Substitutions in a minibinder against an SRPBCC domain protein

The surface this binder covers, on an SRPBCC domain-containing protein from a Chloroflexota bacterium, is formed by a helical stretch and neighboring strands and loops. It mixes aromatic side chains with polar and charged ones.

Target sequence: MTTRTDGTPIRHVVRVEAPIDIVRTYFTDPKRIVEWWPTRATVDLRVGGELKFEFDQPDGRTDSARGTFVELARDRIVLTWGFDRDAALPPGSSRVEITLEADGRATVVRLEHRGLPETHRRSHDDGWAYFLSRLTSVARSNA

Starting 64-residue minibinder: SRKEKYLREYRKLKEEAREAIDEEVERKLERFIRILENLRPETMFDQIVLRSVRRELKEMLERR

The two are predicted to dock like this:
């Protein structure tokens, strides 16, 4: 079986019981980002700015993801995404697109991840479902 | 998928533990944590997810 990049995006939608401006901080503020996603986060919050997330593993190793911001609006954030030590998904090789829509006192978060190789689609589909569930729990508790 | 299967089990256990952590739920959590420790995920993102799931479940046991 030959693995190749699939143009079809992975899509997830979750409803977060917090206002749009609060939910947005979970994608832009390192202090909030680390509550649901990486161990450590560095963010240069501007278009063209770099982000770096670090994930500590039980064996003492640290994995790093990096990206750049492509769009930064109140209701839409687009960033590139990849891992330093993943030849099939290096930094810059994929895009994560996040759209926020107010729904009363809550926010609907739509996430699309484009440019994933076939070998990484299922893992990211499952992983985004998990992490977005963590986001809904953490943001509700802090709101 | 295999990944989705353990995430469904994780969500079920999390819901059960949210209501109450009795001796039965505690045994389920301990058993499931051991299963997760023996997995060998292939991608870096799977490893990251697995680490986060294990850590969360262990914290539930410690806090009750």
């Amino acid at each position: 079986m030959t693995t190749r990049t699939d143009g079809t995006p992975i899509r997830h939608v979750v409803r977060v019981e917090a206002p749009i401006d609060i939910v947005r901080t979970y994608f832009t503020d390192p202090k909030r980002i680390v509550e649901w996603w990486p161990t450590r986060a560095t963010v240069d919050l501007r278009v063209g700015g770099e982000l770096k997330f670090e994930f500590d593993q039980p064996d003492g190793r640290t994995d790093s993801a990096r990206g750049t911001f492509v769009e930064l609006a109140r209701d839409r954030i687009v960033l590139t995404w990849g891992f330093d030590r993943d030849a099939a998904l290096p930094p810059g090789s994929s895009r994560v697109e996040i759209t926020l829509e107010a729904d009363g006192r809550a926010t609907v978060v739509r996430l699309e991840h484009r440019g994933l190789p076939e070998t990484h689609r299922r893992s990211h589909d499952d992983g985004w479902a998990y992490f977005l569930s963590r986001l809904t729990s953490v943001a509700r508790s802090n709101a | 998928s295999r990944k989705e299967k353990y995430l469904r089990e994780y969500r079920k256990l999390k819901e059960e533990a949210r209501e109450a952590i009795d001796e039965e739920v505690e045994r389920k959590l301990e058993r499931f944590i051991r299963i997760l420790e023996n997995l060998r995920p292939e991608t870096m993102f799977d490893q990251i997810v697995l680490r986060s799931v294990r850590r969360e479940l262990k914290e539930m046991l410690e806090r009750r």

All structures and binding outcomes here are computational estimates, and none has been measured. Each round makes substitutions in the current lead, the best design so far, and they carry forward only if the variant surpasses it.

Round 1. The S1Y variant is built from the starting design, and it is predicted to be the stronger binder. The starting design cannot be placed reliably on the target, whereas the variant can. Yet Y1, in the loop at the binder's N-terminus, makes no consistent contact with the target, so the contacts do not explain the gain. S1Y becomes the current lead.

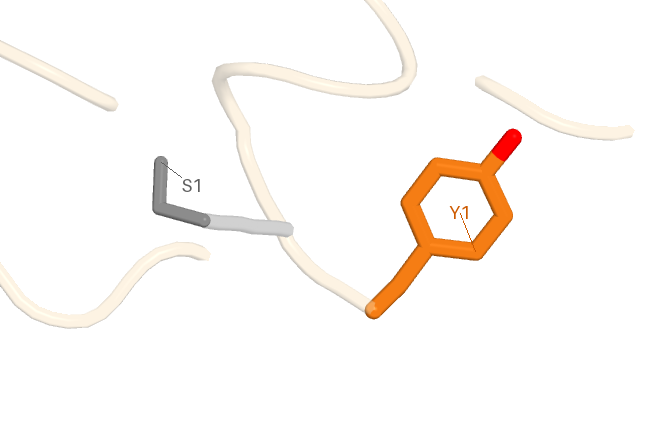
S1Y, with the old binder laid onto the new pose, the old side chain gray and the new one orange; target residues, blue in close-ups, are too distant to be drawn here. Dashes in these pictures mark polar contacts in a single prediction; a bond that most other predictions lack is treated as absent in the text.

Round 2. With E4A/D46Q, predicted affinity is about maintained. In binder helix 1, E4 forms a salt bridge with target R122 but also sits near the like-charged target D126. Alanine removes both attraction and repulsion, which may cancel out. In helix 3, Q46 rests against target S123 as D46 did. Elsewhere, binder T43 and F45 pick up target H120 and W128, respectively, and binder Q47 shifts its hydrogen bond from target R61 to Q57. Neither substitution is kept.

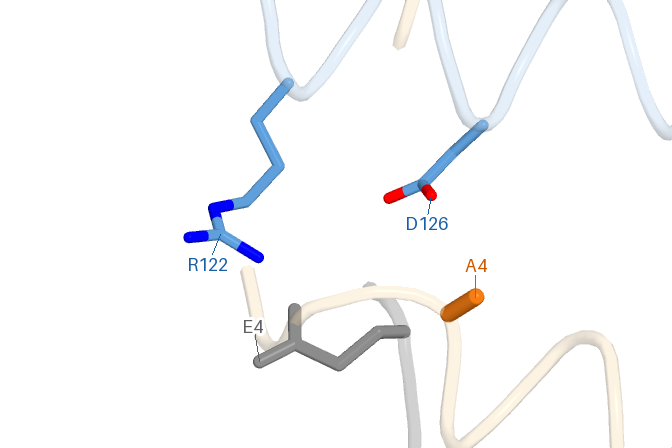
E4A, with target R122 and D126.

Round 3. The bottom line on K3E/V53Y is much poorer predicted binding. In the current lead, K3 of helix 1 lies against target R122, and V53 of helix 3 against target Y130. The variant has no dependable docked arrangement. Tyrosine may be too bulky for the valine's place, but the charge reversal at position 3 could also be responsible.

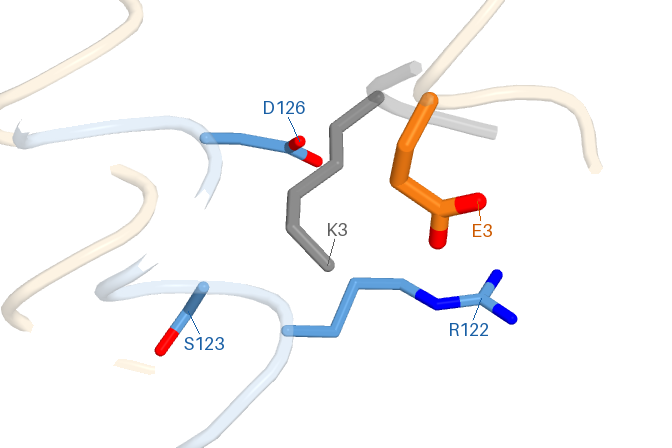
K3E laid onto the earlier design's pose, with target R122, S123 and D126.

Round 4. Introduced into helix 3, I48L/E56D is a setback for predicted binding. Binder I48 nestles among target F55, F83 and F131, while binder E56 hydrogen-bonds to target Y130 and forms a salt bridge with target R134. Both substitutions look conservative, yet the variant's placement is uncertain. Leucine branches at a different carbon and aspartate has a shorter reach, so either could spoil a close fit.

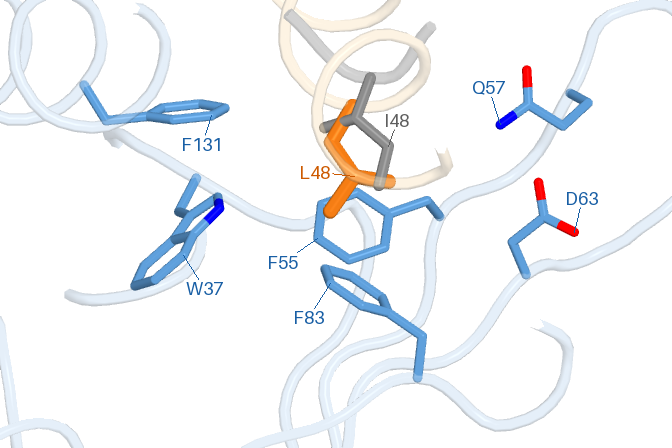
I48L, with target W37, F55, Q57, D63, F83 and F131.

Round 5. Built from the current lead, the F32W variant is expected to be the weaker binder. F32, in helix 2, has no persistent contact with the target, so interface contacts do not explain why the variant lacks a reliable pose. The larger ring might disturb the packing of the binder's own helices.

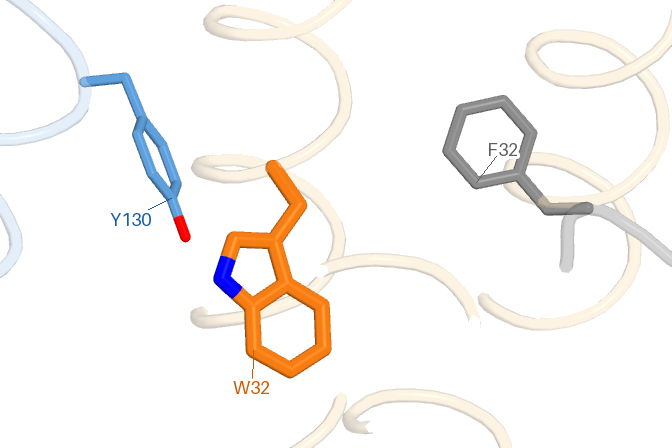
F32W laid onto the earlier design's pose, with target Y130.

Round 6. With M44D/I48Y, computed affinity worsens sharply. In helix 3 of the current lead, M44 lies against target D63, F83 and R85, and I48 meets the target's phenylalanine cluster. No trustworthy complex emerges for the variant. Aspartate may be repelled by target D63, and tyrosine would push extra bulk and a hydroxyl into a nonpolar site, but the two effects cannot be separated here.

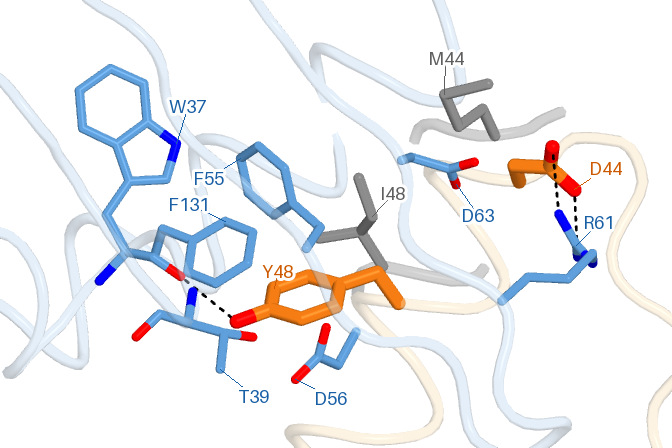
M44D/I48Y, with target W37, T39, F55, D56, R61, D63 and F131.

Round 7. The verdict on S52D is far poorer predicted binding. Binder S52, in helix 3, fits against target Y130 and F131, with both backbone and side-chain hydrogen bonding to Y130. With aspartate, the binder no longer docks convincingly. A larger, charged group is probably costly to strip of water and press against these rings.

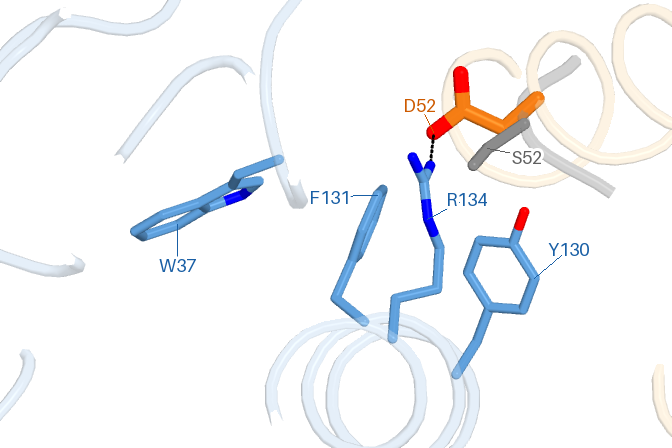
S52D, with target W37, Y130, F131 and R134.

Round 8. Placed in helix 3, M44H/R55N sets modelled binding back and leaves the pose unresolved. Histidine's rigid ring may adapt less well than flexible methionine to target D63, F83 and R85. Binder R55 has no regular partner on the target, but asparagine is a poor helix former, so that substitution could matter too.

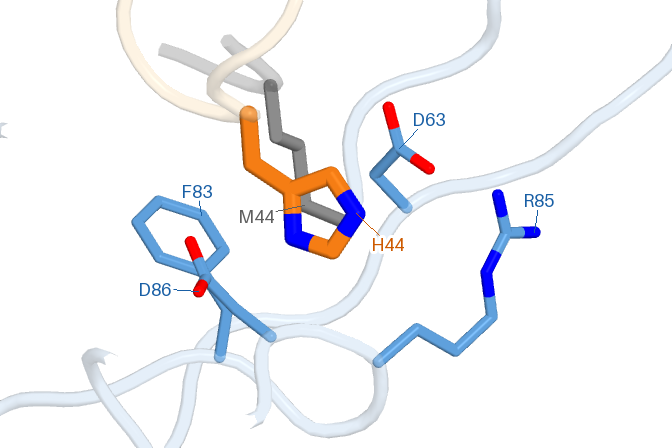
M44H, with target D63, F83, R85 and D86.

Round 9. The R51K/S52K variant is predicted to be by far the weaker binder. In helix 3 of the current lead, R51 runs along target D56, Q57 and P58 and hydrogen-bonds to the backbone of D56. The variant cannot be positioned with confidence. Lysine at 52 plausibly crowds target Y130 and F131, although this round alone cannot assign the loss to either substitution.

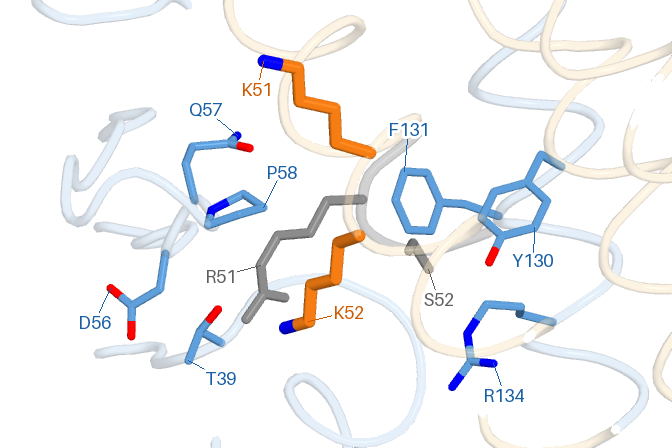
R51K/S52K laid onto the earlier design's pose, with target T39, D56, Q57, P58, Y130, F131 and R134.

Round 10. With E56R, predicted affinity falls steeply. The binder's glutamate pairs with target R134 and hydrogen-bonds to target Y130, whereas the arginine variant finds no well-defined pose. The likely reason is electrostatic, since a positive side chain now stands where a negative one complemented the target's arginine.

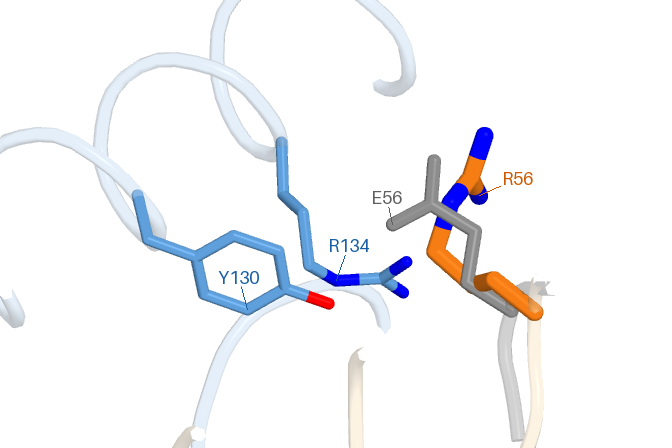
E56R, with target Y130 and R134.

Round 11. The result for I48T is poorer computed binding, and the variant's position on the target is uncertain. Threonine keeps isoleucine's branching near the backbone, but it is smaller and polar. It probably covers target F55, F83 and F131 less well, which suggests that branching alone is not enough at this site.

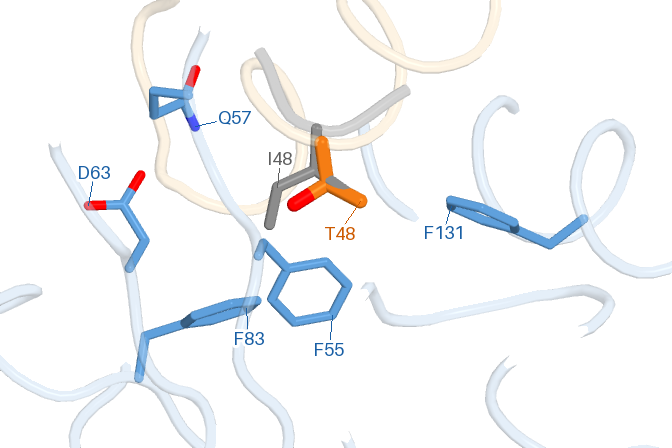
I48T, with target F55, Q57, D63, F83 and F131.

Round 12. Introduced together, L7Y/V53L is a step back for predicted binding. Binder L7, in helix 1, touches target D126, and binder V53 leans on target Y130. The variant yields no reliable complex. Both side chains grow, so crowding against the target's helical stretch is plausible at either position.

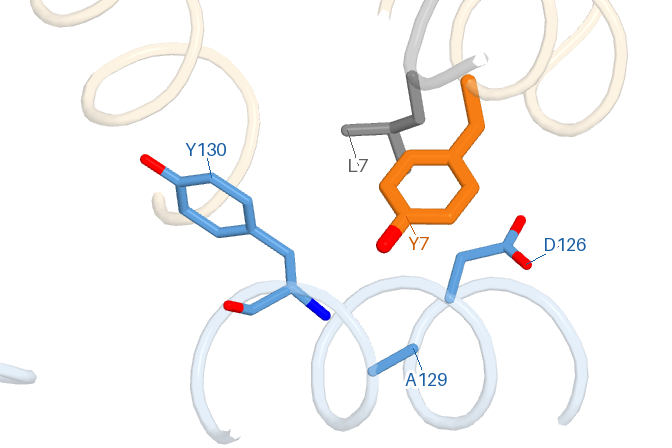
L7Y, with target D126, A129 and Y130.

Round 13. The R51Q variant is built from the current lead, and it is modelled as the stronger binder. Glutamine stays against target P58 but gives up arginine's contacts with target D56 and Q57, including the backbone hydrogen bond. The contacts therefore do not account for the gain, though a shorter, neutral side chain may be cheaper to hold in place. R51Q joins S1Y in the current lead.

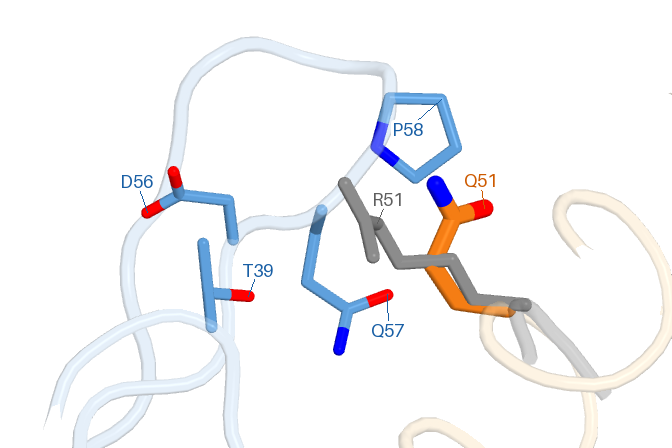
R51Q, with target T39, D56, Q57 and P58.

Round 14. With V53F, predicted affinity worsens. Binder F53 still meets target Y130 and adds a backbone hydrogen bond to it. Elsewhere, binder K28 gains a hydrogen bond to target S137, binder D46 a salt bridge with target R122, and binder E56 close contact with target R134, while binder Y10 loses touch with target Y130. The added contacts do not explain a decline. Perhaps the large ring forces a less favorable seating around Y130, which would also fit the tyrosine and leucine variants.

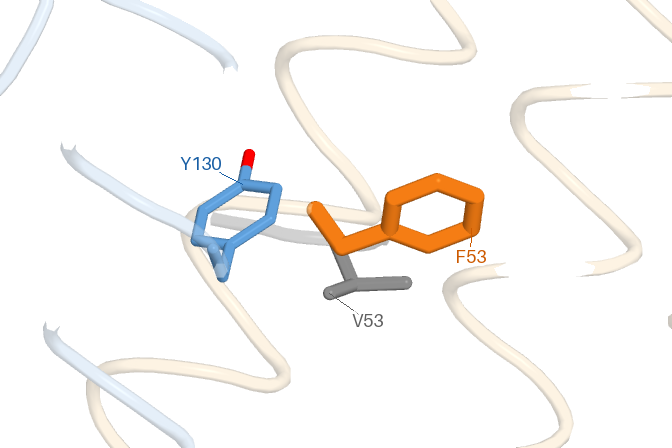
V53F, with target Y130.

Round 15. The bottom line on Q47E/Q51N is that predicted binding is essentially unaffected. In helix 3, E47 replaces glutamine's hydrogen bond to target R61 with a salt bridge and touches target Q57. It also brings negative charge near target D63, which may offset the benefit. Binder N51 keeps the contact with target P58. The current lead stands.

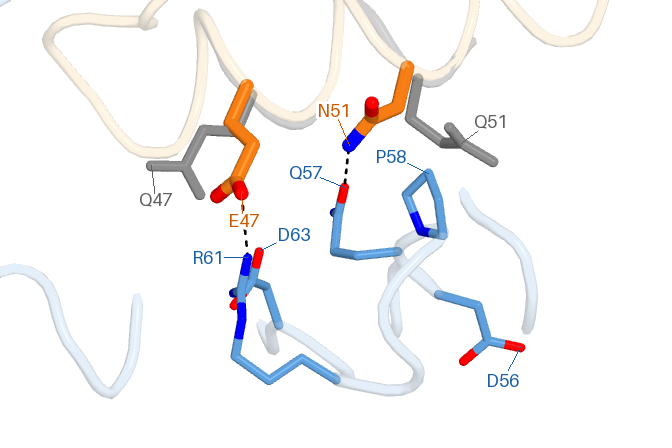
Q47E/Q51N, with target D56, Q57, P58, R61 and D63.

Round 16. Introduced into this binder, Q51F is a roughly neutral change for modelled binding. The ring spreads across target D56, Q57 and P58, where glutamine meets only P58. Binder E4 gains a salt bridge with target R122, and binder V49 loses contact with target F131. Covering more surface from position 51 seems to bring no net benefit, and Q51 stays.

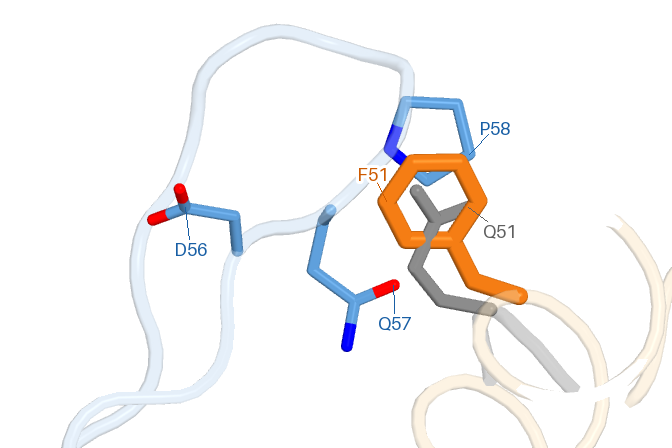
Q51F, with target D56, Q57 and P58.

Round 17. Made from the current lead, the S52K variant is expected to be a much weaker binder. Serine hydrogen-bonds to target Y130 and fits against both it and target F131, while lysine leaves no credible pose. S52K alone could thus account for the result of round 9. Since aspartate fares just as poorly, the site probably has little tolerance for extra bulk or a charge of either sign.

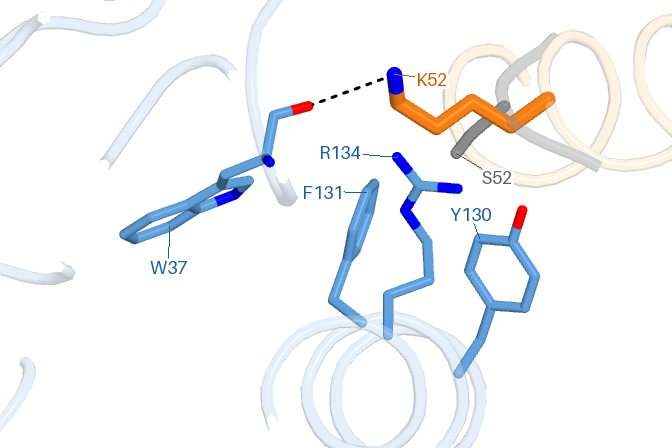
S52K, with target W37, Y130, F131 and R134.

Round 18. With M44Q/F45Q, computed affinity improves. At the start of helix 3, Q44 retains methionine's contact with target D63 and F83, lets go of target R85 and adds a hydrogen bond to D63. Binder F45 touched target F83, H124, G127 and F131, whereas Q45 lies against target S123 and H124. Neutral amides may suit these polar neighbors, but neither substitution can be credited alone. Elsewhere, binder R31 gains a hydrogen bond to target S133, binder I35 reaches target Y130, and binder R40 approaches the like-charged target R122. Binder Y10, D46 and V49 lose contact with target Y130, S123 and F131, respectively. Both substitutions carry forward.

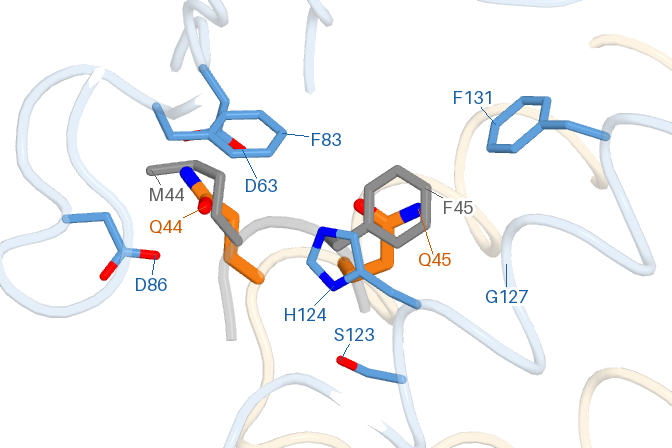
M44Q/F45Q, with target D63, F83, D86, S123, H124, G127 and F131.

Round 19. The verdict on N38R/T43D is improved predicted binding. In helix 2, N38 only grazes target R122 and D126, while R38 forms a salt bridge with D126, at the price of lying near the positive R122. In the binder loop that follows, T43 merely brushes target R122 and S123, while D43 hydrogen-bonds to S123. Turning marginal contacts into specific polar ones probably helps, although each substitution's share is unknown. Both are kept.

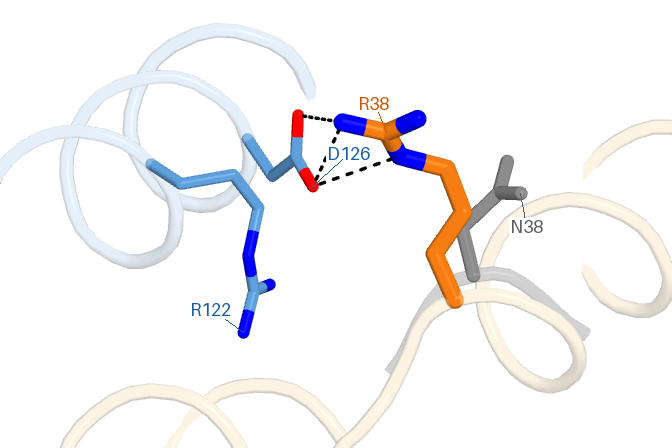
N38R, with target R122 and D126.

The best design overall carries S1Y/N38R/T43D/M44Q/F45Q/R51Q. It has a confidently modelled interface and is predicted to bind far better than the starting design.

Final sequence: YRKEKYLREYRKLKEEAREAIDEEVERKLERFIRILERLRPEDQQDQIVLQSVRRELKEMLERR

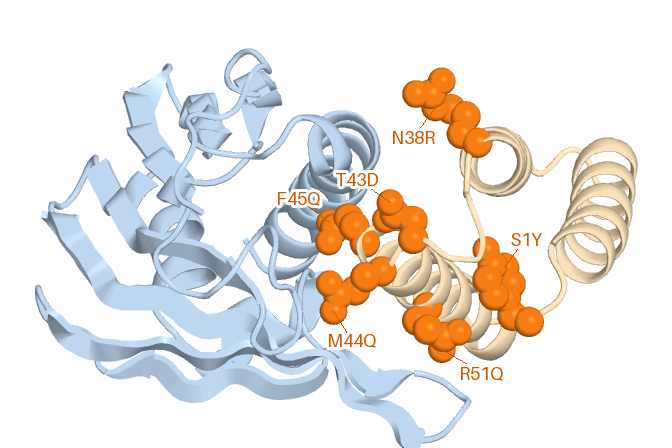
The whole final complex, with the target pale blue, the binder pale orange and the side chains that differ from the start as orange spheres.

Against this target, the predictions favor an interface carried by binder helix 3. At its center, they prefer isoleucine at 48 against target F55, F83 and F131, a small, hydrogen-bonding serine at 52 and a compact valine at 53 beside target Y130, and glutamate at 56 reaching target Y130 and R134.

Around that center, they favor polar side chains matched to their neighbors. Glutamines at binder 44 and 45, tested as a pair, meet the target at D63 and F83 and at S123 and H124. Arginine at 38 and aspartate at 43, also tested as a pair, engage target D126 and S123. Position 51, beside target P58, is more permissive: glutamine is preferred to arginine, and phenylalanine does about as well as glutamine. The final model also links binder R31, D46, Q47 and E59 to target S133, R122, R61 and R134, respectively.

The predictions argue most strongly against a larger, charged residue at binder 52 and a charge reversal at 56. They also disfavor a smaller, polar residue at 48, a bulky ring at 53 and tryptophan at 32. Overall, they favor keeping the close fit against the target's aromatic rings while refining the hydrogen bonds and salt bridges around it.